Side-chain swaps in a minibinder against a Brevundimonas DUF1579 protein

The target was a DUF1579 domain-containing protein from an unclassified Brevundimonas, possibly a single domain of it: MTDGPGAIEPTDEHRWLARLVGDWTYVSGEGETRAEGTETVRMLGDIWAVAEGEGTMVGGRYLCAIGFNPATGRFVGQWIGDMMAHPWVYDGELSSDGRSLYLMSEGPAFDGSDRLQAYRDTYEIISDDERLQRGAYQDENGQWIDMYVAAYRRKRTA

The starting binder was a helical protein of 65 residues: MSEEVKEQIRKQAKKILEELEKGDEDPWEVVLRYGGMYIFFTLRNPNLSKEEAKEKLEKILEAVS

Structure prediction before any mutation:
């Protein structure tokens, strides 16, 4: 029994998150507006992936924690950065082929109102040393519009 | 805001202004292609007109000068 306080037996979903562990560089865009950053990911208790990063892509420093709750069958998490007071709270699931993690959240609306609008971040594993991260918002017609695509590369050990 | 981040924002804003001047592409599509988090959330208008975009981008350039 792993669904209460005490010893937690990691699931396949927790092991999926462990694939994010490491030291990474990432880039988004091309040419003169190319942006970049760095990110370090570690596991807390084998059940939470905890990221700390910074760069010109996000425009500051940030922390992100992503976990999986076996009692609900959902990924959960939060992203916070030093450039905005709005916390991004995640609710997520894996794609059917297991290559991608979809993290749903809510954030500032594009009409300037106080309402929240749907957003989705997607983490796609390409290989042991390469992954993509996409961010999108959902428009008024229900379509997902990409805001960024960042390519992550694992740093080589010295 | 670090100087490195300010320089990135300046590059993004200048590129968007340059592209808006070249043609009649949807301004919001240009913002999505060349902008970043700061510009995206500052403008936050999928129905952005060319005139509105130029005004807001010039204010951004002034703010990070």
């Amino acid at each position: 029994m792993t669904d209460g306080p005490g010893a937690i037996e990691p699931t396949d979903e927790h092991r999926w998150l462990a694939r994010l562990v490491g030291d990474w560089t990432y880039v988004s865009g091309e040419g003169e507006t190319r942006a970049e950053g760095t990110e370090t990911v570690r596991m807390l208790g084998d059940i939470w992936a905890v990221a700390e990063g910074e760069g010109t892509m996000v425009g500051g420093r940030y922390l992100c924690a992503i976990g999986f709750n076996p009692a609900t069958g959902r990924f959960v998490g939060q992203w916070i950065g030093d450039m905005m007071a709005h916390p991004w709270v995640y609710d997520g699931e894996l794609s059917s082929d297991g290559r991608s993690l979809y993290l749903m959240s809510e954030g500032p609306a594009f009409d300037g109102s106080d309402r929240l609008q749907a957003y989705r971040d997607t983490y796609e594993i390409i290989s042991d040393d390469e992954r993509l991260q996409r961010g999108a918002y959902q428009d008024e017609n229900g379509q997902w519009i990409d805001m960024y695509v960042a390519a992550y590369r694992r740093k080589r050990t010295a | 805001m670090s100087e490195e981040v300010k320089e990135q924002i300046r590059k993004q804003a200048k590129k968007i202004l340059e592209e808006l001047e070249k043609g009649d592409e949807d301004p919001w599509e240009v913002v999505l292609r060349y902008g970043g988090m700061y510009i995206f959330f500052t403008l936050r208008n999928p129905n952005l007109s060319k005139e509105e975009a130029k005004e807001k981008l010039e204010k951004i350039l002034e703010a990070v000068s």

The binder's first helix lay along the target's Glu32, Thr33, Ala35, Thr56 and Gly59. Its second and third helices and the loop after them faced a greasier region that included the target's Met84, Trp88, Pro108, Phe110, Tyr137 and Met147.

Nothing was tested at the bench, so all structures and binding effects here are computed. Each candidate carried one swap and was compared with the reference, the best design up to that point.

The first candidate changed the binder's glutamate 4 to valine. Glu4, in the first helix, had rested against the target's Thr56. As a result of the swap, predicted affinity fell sharply, and no reliable pose emerged. Valine is short and branched near the backbone, so it may have suited both the helix and this polar contact poorly.

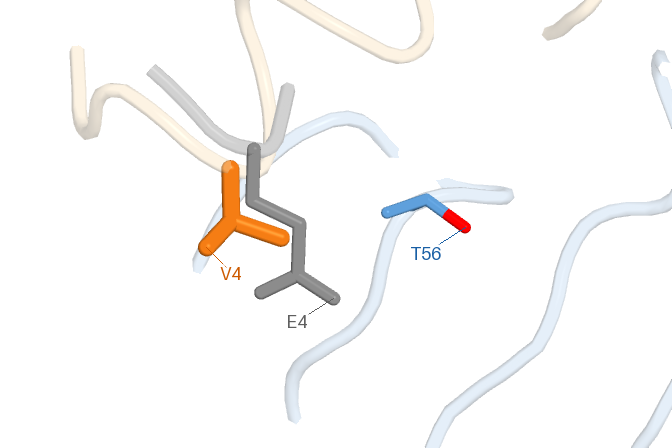
Glutamate 4 to valine beside the target's Thr56, with the old side chain gray, the new one orange and target residues blue. Each close-up shows one of several predicted models, with close polar atoms joined by dashes; some don't hold up in repeat predictions, and the text doesn't count them.

Next came valine 5 to tyrosine, where the valine had touched the target's Gly59. Introducing tyrosine greatly decreased the binder's predicted affinity, and its placement became uncertain. Glycine lets a partner come very close to the backbone, which probably left no room for a ring.

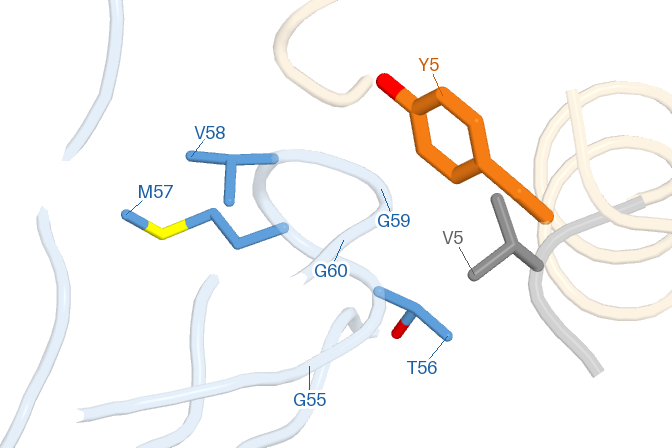
Valine 5 to tyrosine, with the target's Gly55 through Gly60.

Another candidate took glutamine 8 to arginine. Gln8 had hydrogen-bonded to the backbone of the target's Thr33 and Arg34 and lain against Ala35 and Thr56. On this prediction, arginine would make binding weaker. The pose shifted, with Arg8 meeting the target's Gly59 and Gly60, hydrogen-bonding to the Gly59 backbone and forming a salt bridge with Asp82. These gains apparently did not repay the first helix's lost contacts around Thr33.

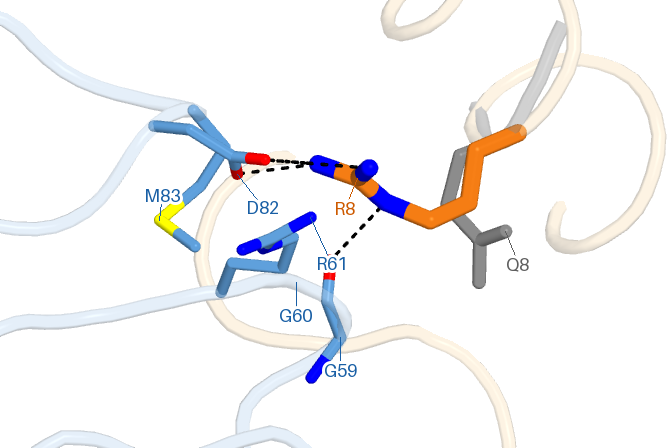
Glutamine 8 to arginine near the target's Gly59, Gly60 and Asp82, with the old binder laid onto the new pose.

In the third helix, the swap was phenylalanine 41 to tyrosine. Phe41 had nestled among the target's Met84, Trp88, Pro108 and Tyr119. In the tyrosine variant, the modelled interaction was greatly weakened, with no dependable pose. The added hydroxyl probably lacked either space or a hydrogen-bond partner in this hydrophobic pocket.

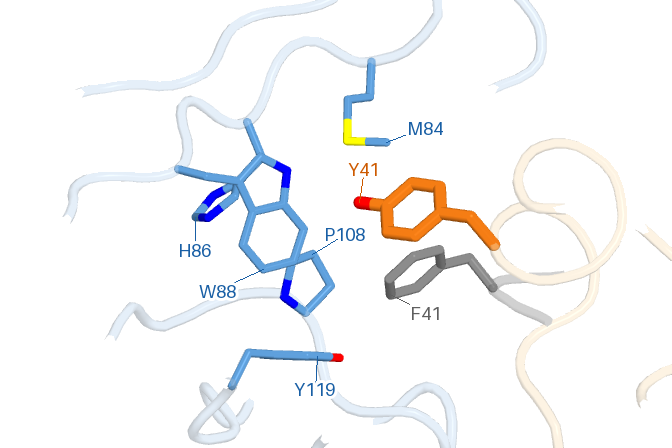
Phenylalanine 41 to tyrosine among the target's Met84, Trp88, Pro108 and Tyr119.

Glutamine 12 to methionine altered a first-helix residue that touched the target's Thr33. With this swap, computed affinity dropped steeply and the binder could not be placed with confidence. Methionine has a similar reach, so the loss of a polar tip may have mattered.

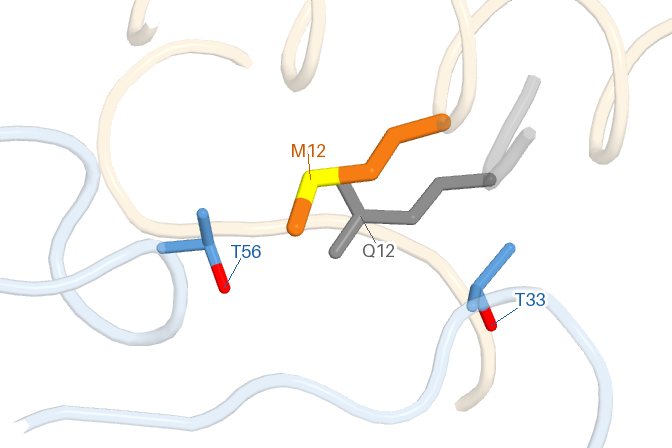
Glutamine 12 to methionine near the target's Thr33 and Thr56.

In the second helix, leucine 32 to methionine replaced a residue that only grazed the target's Tyr137, Ile145, Asp146 and Met147. Introducing methionine lowered predicted affinity considerably and left the pose unresolved. Such faint contacts did not explain so large an effect.

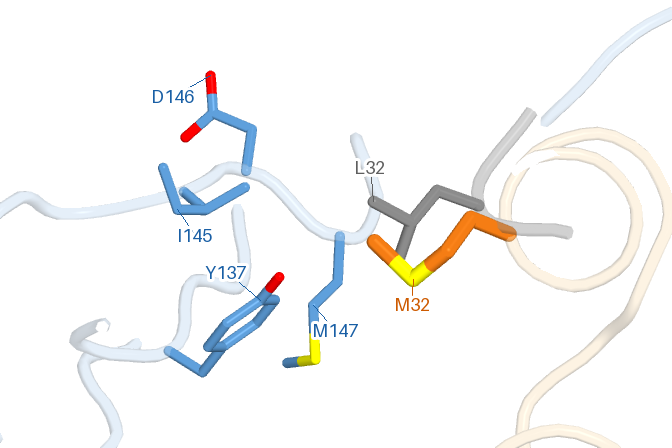
Leucine 32 to methionine near the target's Tyr137, Ile145, Asp146 and Met147.

The following candidate changed arginine 44 to glutamate in the loop after the third helix. Arg44 had lain across the target's Pro108 and Phe110 and hydrogen-bonded to the Ala109 backbone. The prediction was that glutamate would make binding much weaker, and no trustworthy pose was found. Glutamate is shorter, cannot donate hydrogen bonds through its side chain, and may have been repelled by the target loop's Asp111 and Asp114.

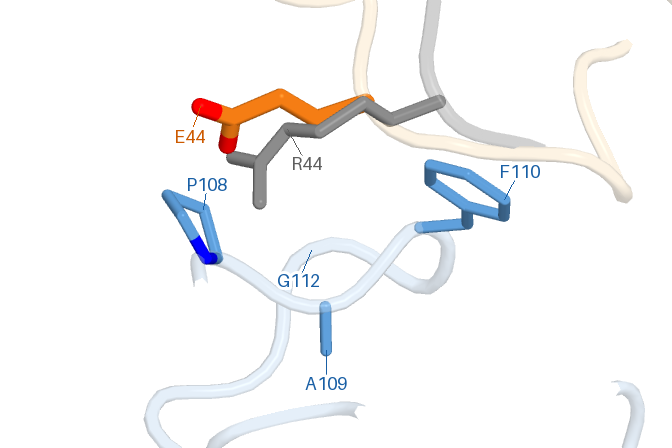
Arginine 44 to glutamate beside the target's Pro108, Ala109 and Phe110.

Methionine 37 to arginine concerned a third-helix residue set against the target's Val58, Met83 and Met84. In this variant, the predicted interaction was severely weakened, with no settled arrangement. Burying a charge among these greasy side chains was probably too costly.

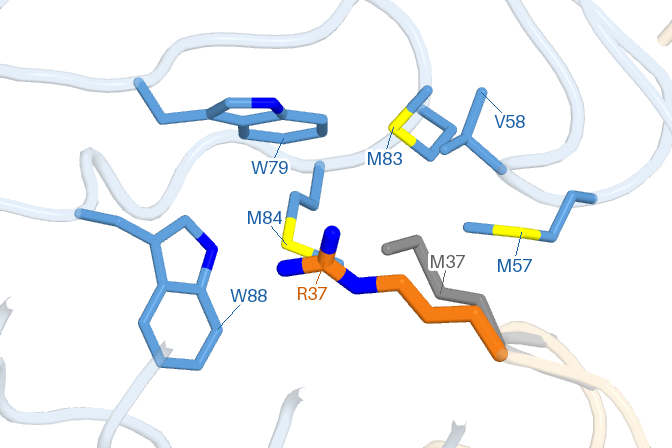
Methionine 37 to arginine near the target's Val58, Met83 and Met84, with the variant laid onto the earlier design's pose.

The next swap was glutamine 12 to glutamate, again at the contact with the target's Thr33. As a result, predicted affinity increased, and this candidate became the reference. Glu12 still touched Thr33, and the binder's Tyr34 joined it there. The binder's Met37 gained a backbone-to-backbone hydrogen bond with the target's Met57, while Gln8 lost its bond to Arg34. Taken with the methionine result, this suggested a preference for a polar residue, though no new salt bridge accounted for the gain.

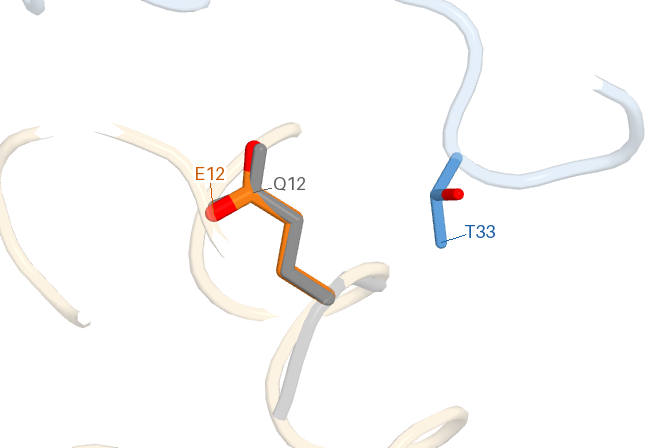
Glutamine 12 to glutamate beside the target's Thr33.

With Glu12 carried forward, the next candidate changed glutamine 8 to leucine. Gln8 still bonded to the target's Thr33 backbone and touched Ala35 and Thr56. Introducing leucine sharply reduced expected affinity and gave no credible pose. Leucine offers bulk but cannot supply that hydrogen bond, which was the likely problem.

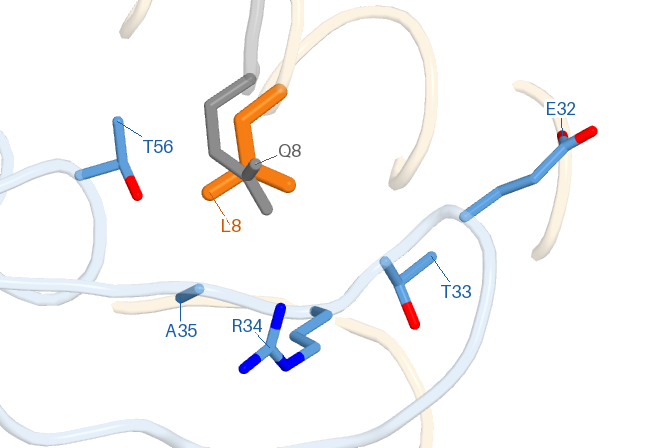
Glutamine 8 to leucine near the target's Thr33, Ala35 and Thr56.

Further along the first helix came lysine 15 to asparagine. Lys15 had touched the target's Glu32 and Thr33, forming a salt bridge with Glu32. On this prediction, asparagine would make binding far weaker. Asn15 reached only Thr33, and both the binder's Tyr34 contact and its Met37 backbone bond disappeared. Lysine's length and positive charge probably suited this acidic edge.

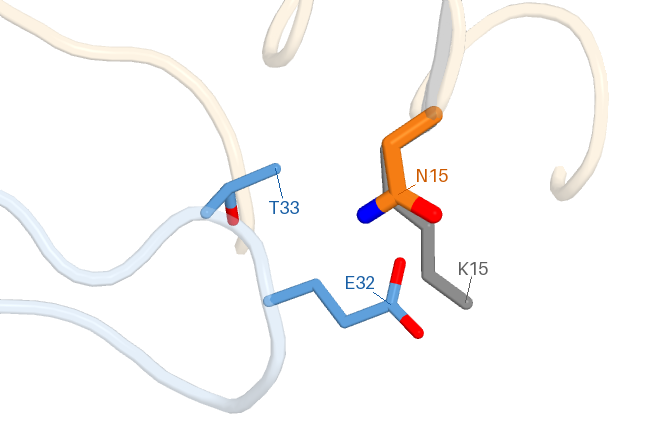
Lysine 15 to asparagine beside the target's Glu32 and Thr33.

Glutamine 8 to methionine returned to the residue held between the target's Thr33, Ala35 and Thr56. In the methionine variant, the computed interaction was much weakened and the pose was uncertain. A flexible chain of similar length was apparently no substitute for the amide.

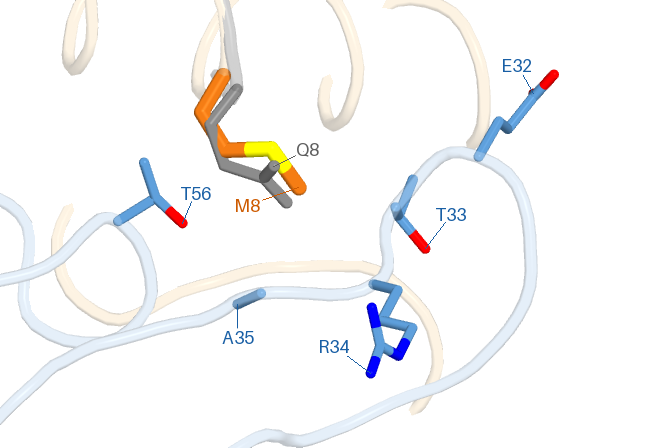
Glutamine 8 to methionine near the target's Thr33, Ala35 and Thr56.

Leucine 32 to lysine revisited the light contact with the target's Tyr137 and Ile145 through Met147. The swap brought a large fall in predicted affinity. Lys32 leaned on the target's Ile145, but the binder's Met37 lost its backbone bond and Phe41 traded the target's Pro108 for Met147. Since methionine had also fared badly, leucine's shape may have helped position the neighboring helix.

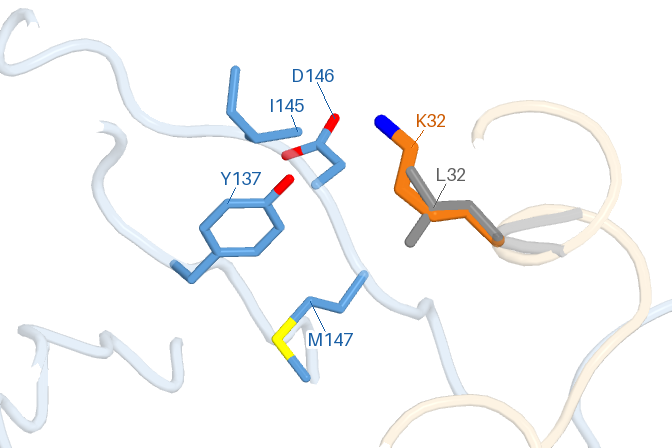
Leucine 32 to lysine near the target's Tyr137, Ile145, Asp146 and Met147.

Then came glutamate 4 to glutamine, at the contact with the target's Thr56. Introducing glutamine left predicted affinity about unchanged, and the reference kept Glu4. Gln4 maintained the contact, although the binder's Tyr34 left the target's Thr33. Set beside valine, this suggested that a long polar side chain mattered more than charge.

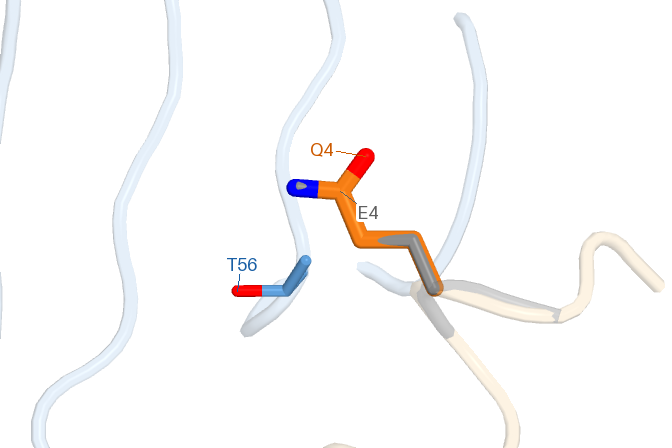
Glutamate 4 to glutamine beside the target's Thr56.

In the second helix, tryptophan 28 to leucine replaced a residue that hydrogen-bonded to the target's Tyr137. By the prediction, leucine would make binding much weaker. Leu28 touched the target's Phe110 instead, while the binder's Pro46 gained contact with Asp111 and its Arg44 left Pro108. The broad indole ring and its hydrogen bond were probably hard to replace.

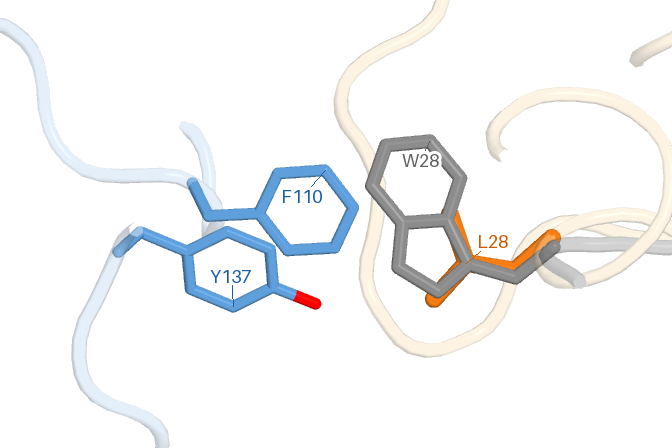
Tryptophan 28 to leucine near the target's Phe110 and Tyr137.

Glutamine 8 to glycine removed the side chain that met the target's Thr33, Ala35 and Thr56. In this variant, the modelled interaction was greatly weakened, with no convincing pose. Glycine can also loosen a helix, but the results for all four replacements pointed to a need for glutamine's particular reach and hydrogen bonding.

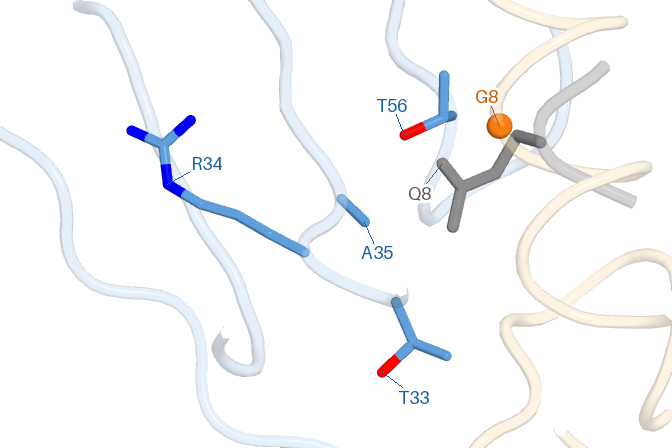
Glutamine 8 to glycine near the target's Thr33, Ala35 and Thr56.

Another candidate changed tyrosine 34 to glutamate, where the second-helix ring had touched the target's Thr33. As a result, predicted affinity decreased steeply. Glu34 hydrogen-bonded to Thr33, but the binder's Met37 lost a contact with the target's Trp79. The ring's Thr33 contact had vanished harmlessly in the Gln4 variant, so the cause may have been the new charge or poorer packing within the binder.

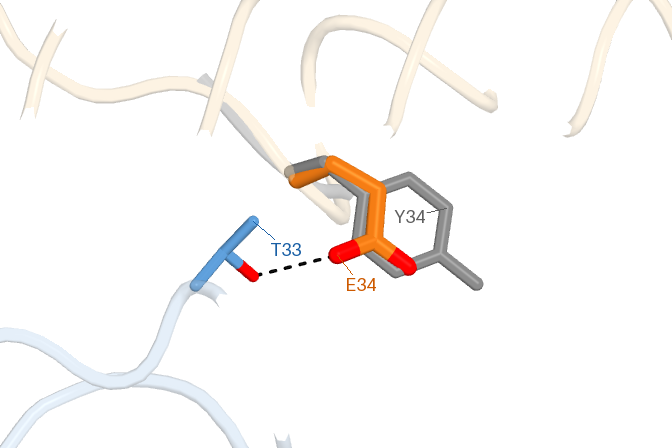
Tyrosine 34 to glutamate beside the target's Thr33.

Leucine 32 to threonine put a smaller residue where leucine had brushed the target's Tyr137 and Ile145 through Met147. Introducing threonine decreased predicted affinity, though less than methionine or lysine had. Thr32 only skimmed the target's Asp146 and Met147. Leucine's shape again seemed preferred, although the contacts did not show why.

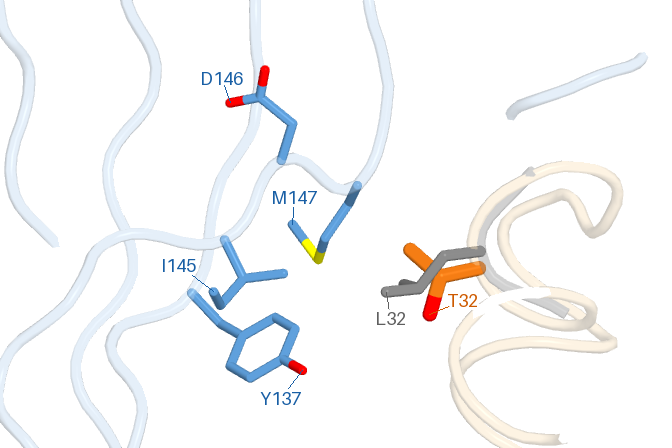
Leucine 32 to threonine near the target's Tyr137, Ile145, Asp146 and Met147.

Proline 46 to phenylalanine changed a loop residue that had rested on the target's Phe110. On this prediction, phenylalanine would make binding stronger, and the candidate became the reference. Phe46 lay against the target's Phe110 and Asp111 and formed a backbone-to-backbone hydrogen bond with Phe110. The binder's Leu32 settled against the target's Tyr137 as Phe40 left it, Phe41 added Phe110 and Met147, and Tyr34 left Thr33. Unlike proline, phenylalanine has a backbone NH to donate, and both this and its larger ring may have helped.

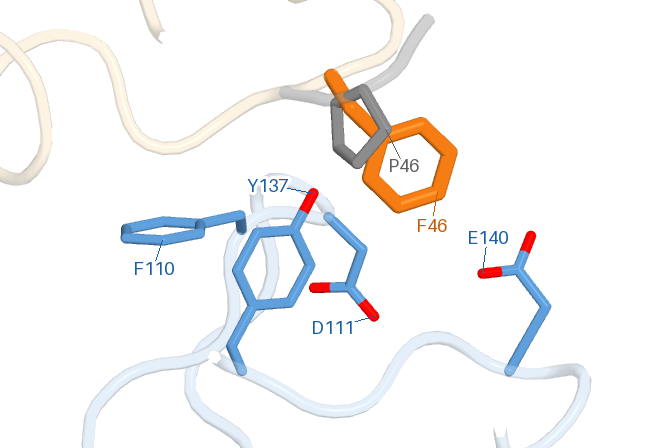
Proline 46 to phenylalanine near the target's Phe110 and Asp111.

That candidate was the best overall, combining glutamine 12 to glutamate with proline 46 to phenylalanine. It had a confidently modelled interface and was predicted to bind far better than the starting design: MSEEVKEQIRKEAKKILEELEKGDEDPWEVVLRYGGMYIFFTLRNFNLSKEEAKEKLEKILEAVS

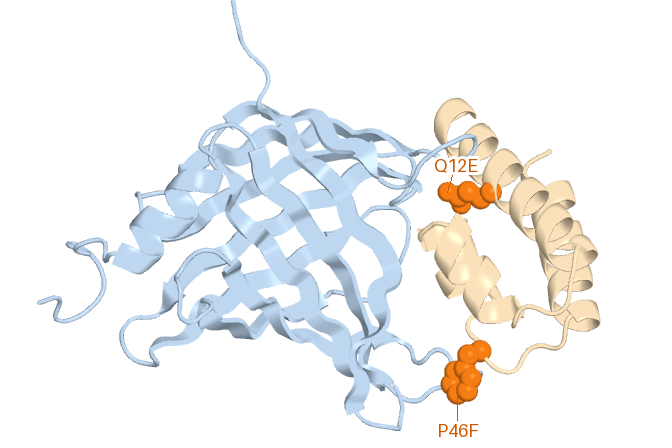
The whole final complex, with the target pale blue, the binder pale orange and the swapped side chains, Glu12 and Phe46, as orange spheres.

The predictions favored a binder with hydrophobic and aromatic side chains over the target's greasy region. Phe41 filled the pocket by the target's Met84, Trp88, Pro108 and Tyr119, and Met37 lay against its Met57 and Val58. The binder's Trp28, Phe40, Arg44 and Phe46 surrounded the target's Phe110, with Trp28 also bonding to Tyr137 and Arg44 to the loop backbone. Leucine at 32 and tyrosine at 34 were worth keeping despite their modest contacts.

Along the first helix, the predictions favored mostly polar residues: glutamate or glutamine at 4, glutamine at 8 to bond to the target's Thr33 backbone, glutamate at 12, and lysine at 15 beside the target's Glu32, although that salt bridge was absent from the final model. Position 5 suited the small valine. The predictions argued against greasy replacements for those polar residues, bulk against the target's Gly59, a hydroxyl at binder position 41, a positive charge at 37 and a negative charge at 34 or 44.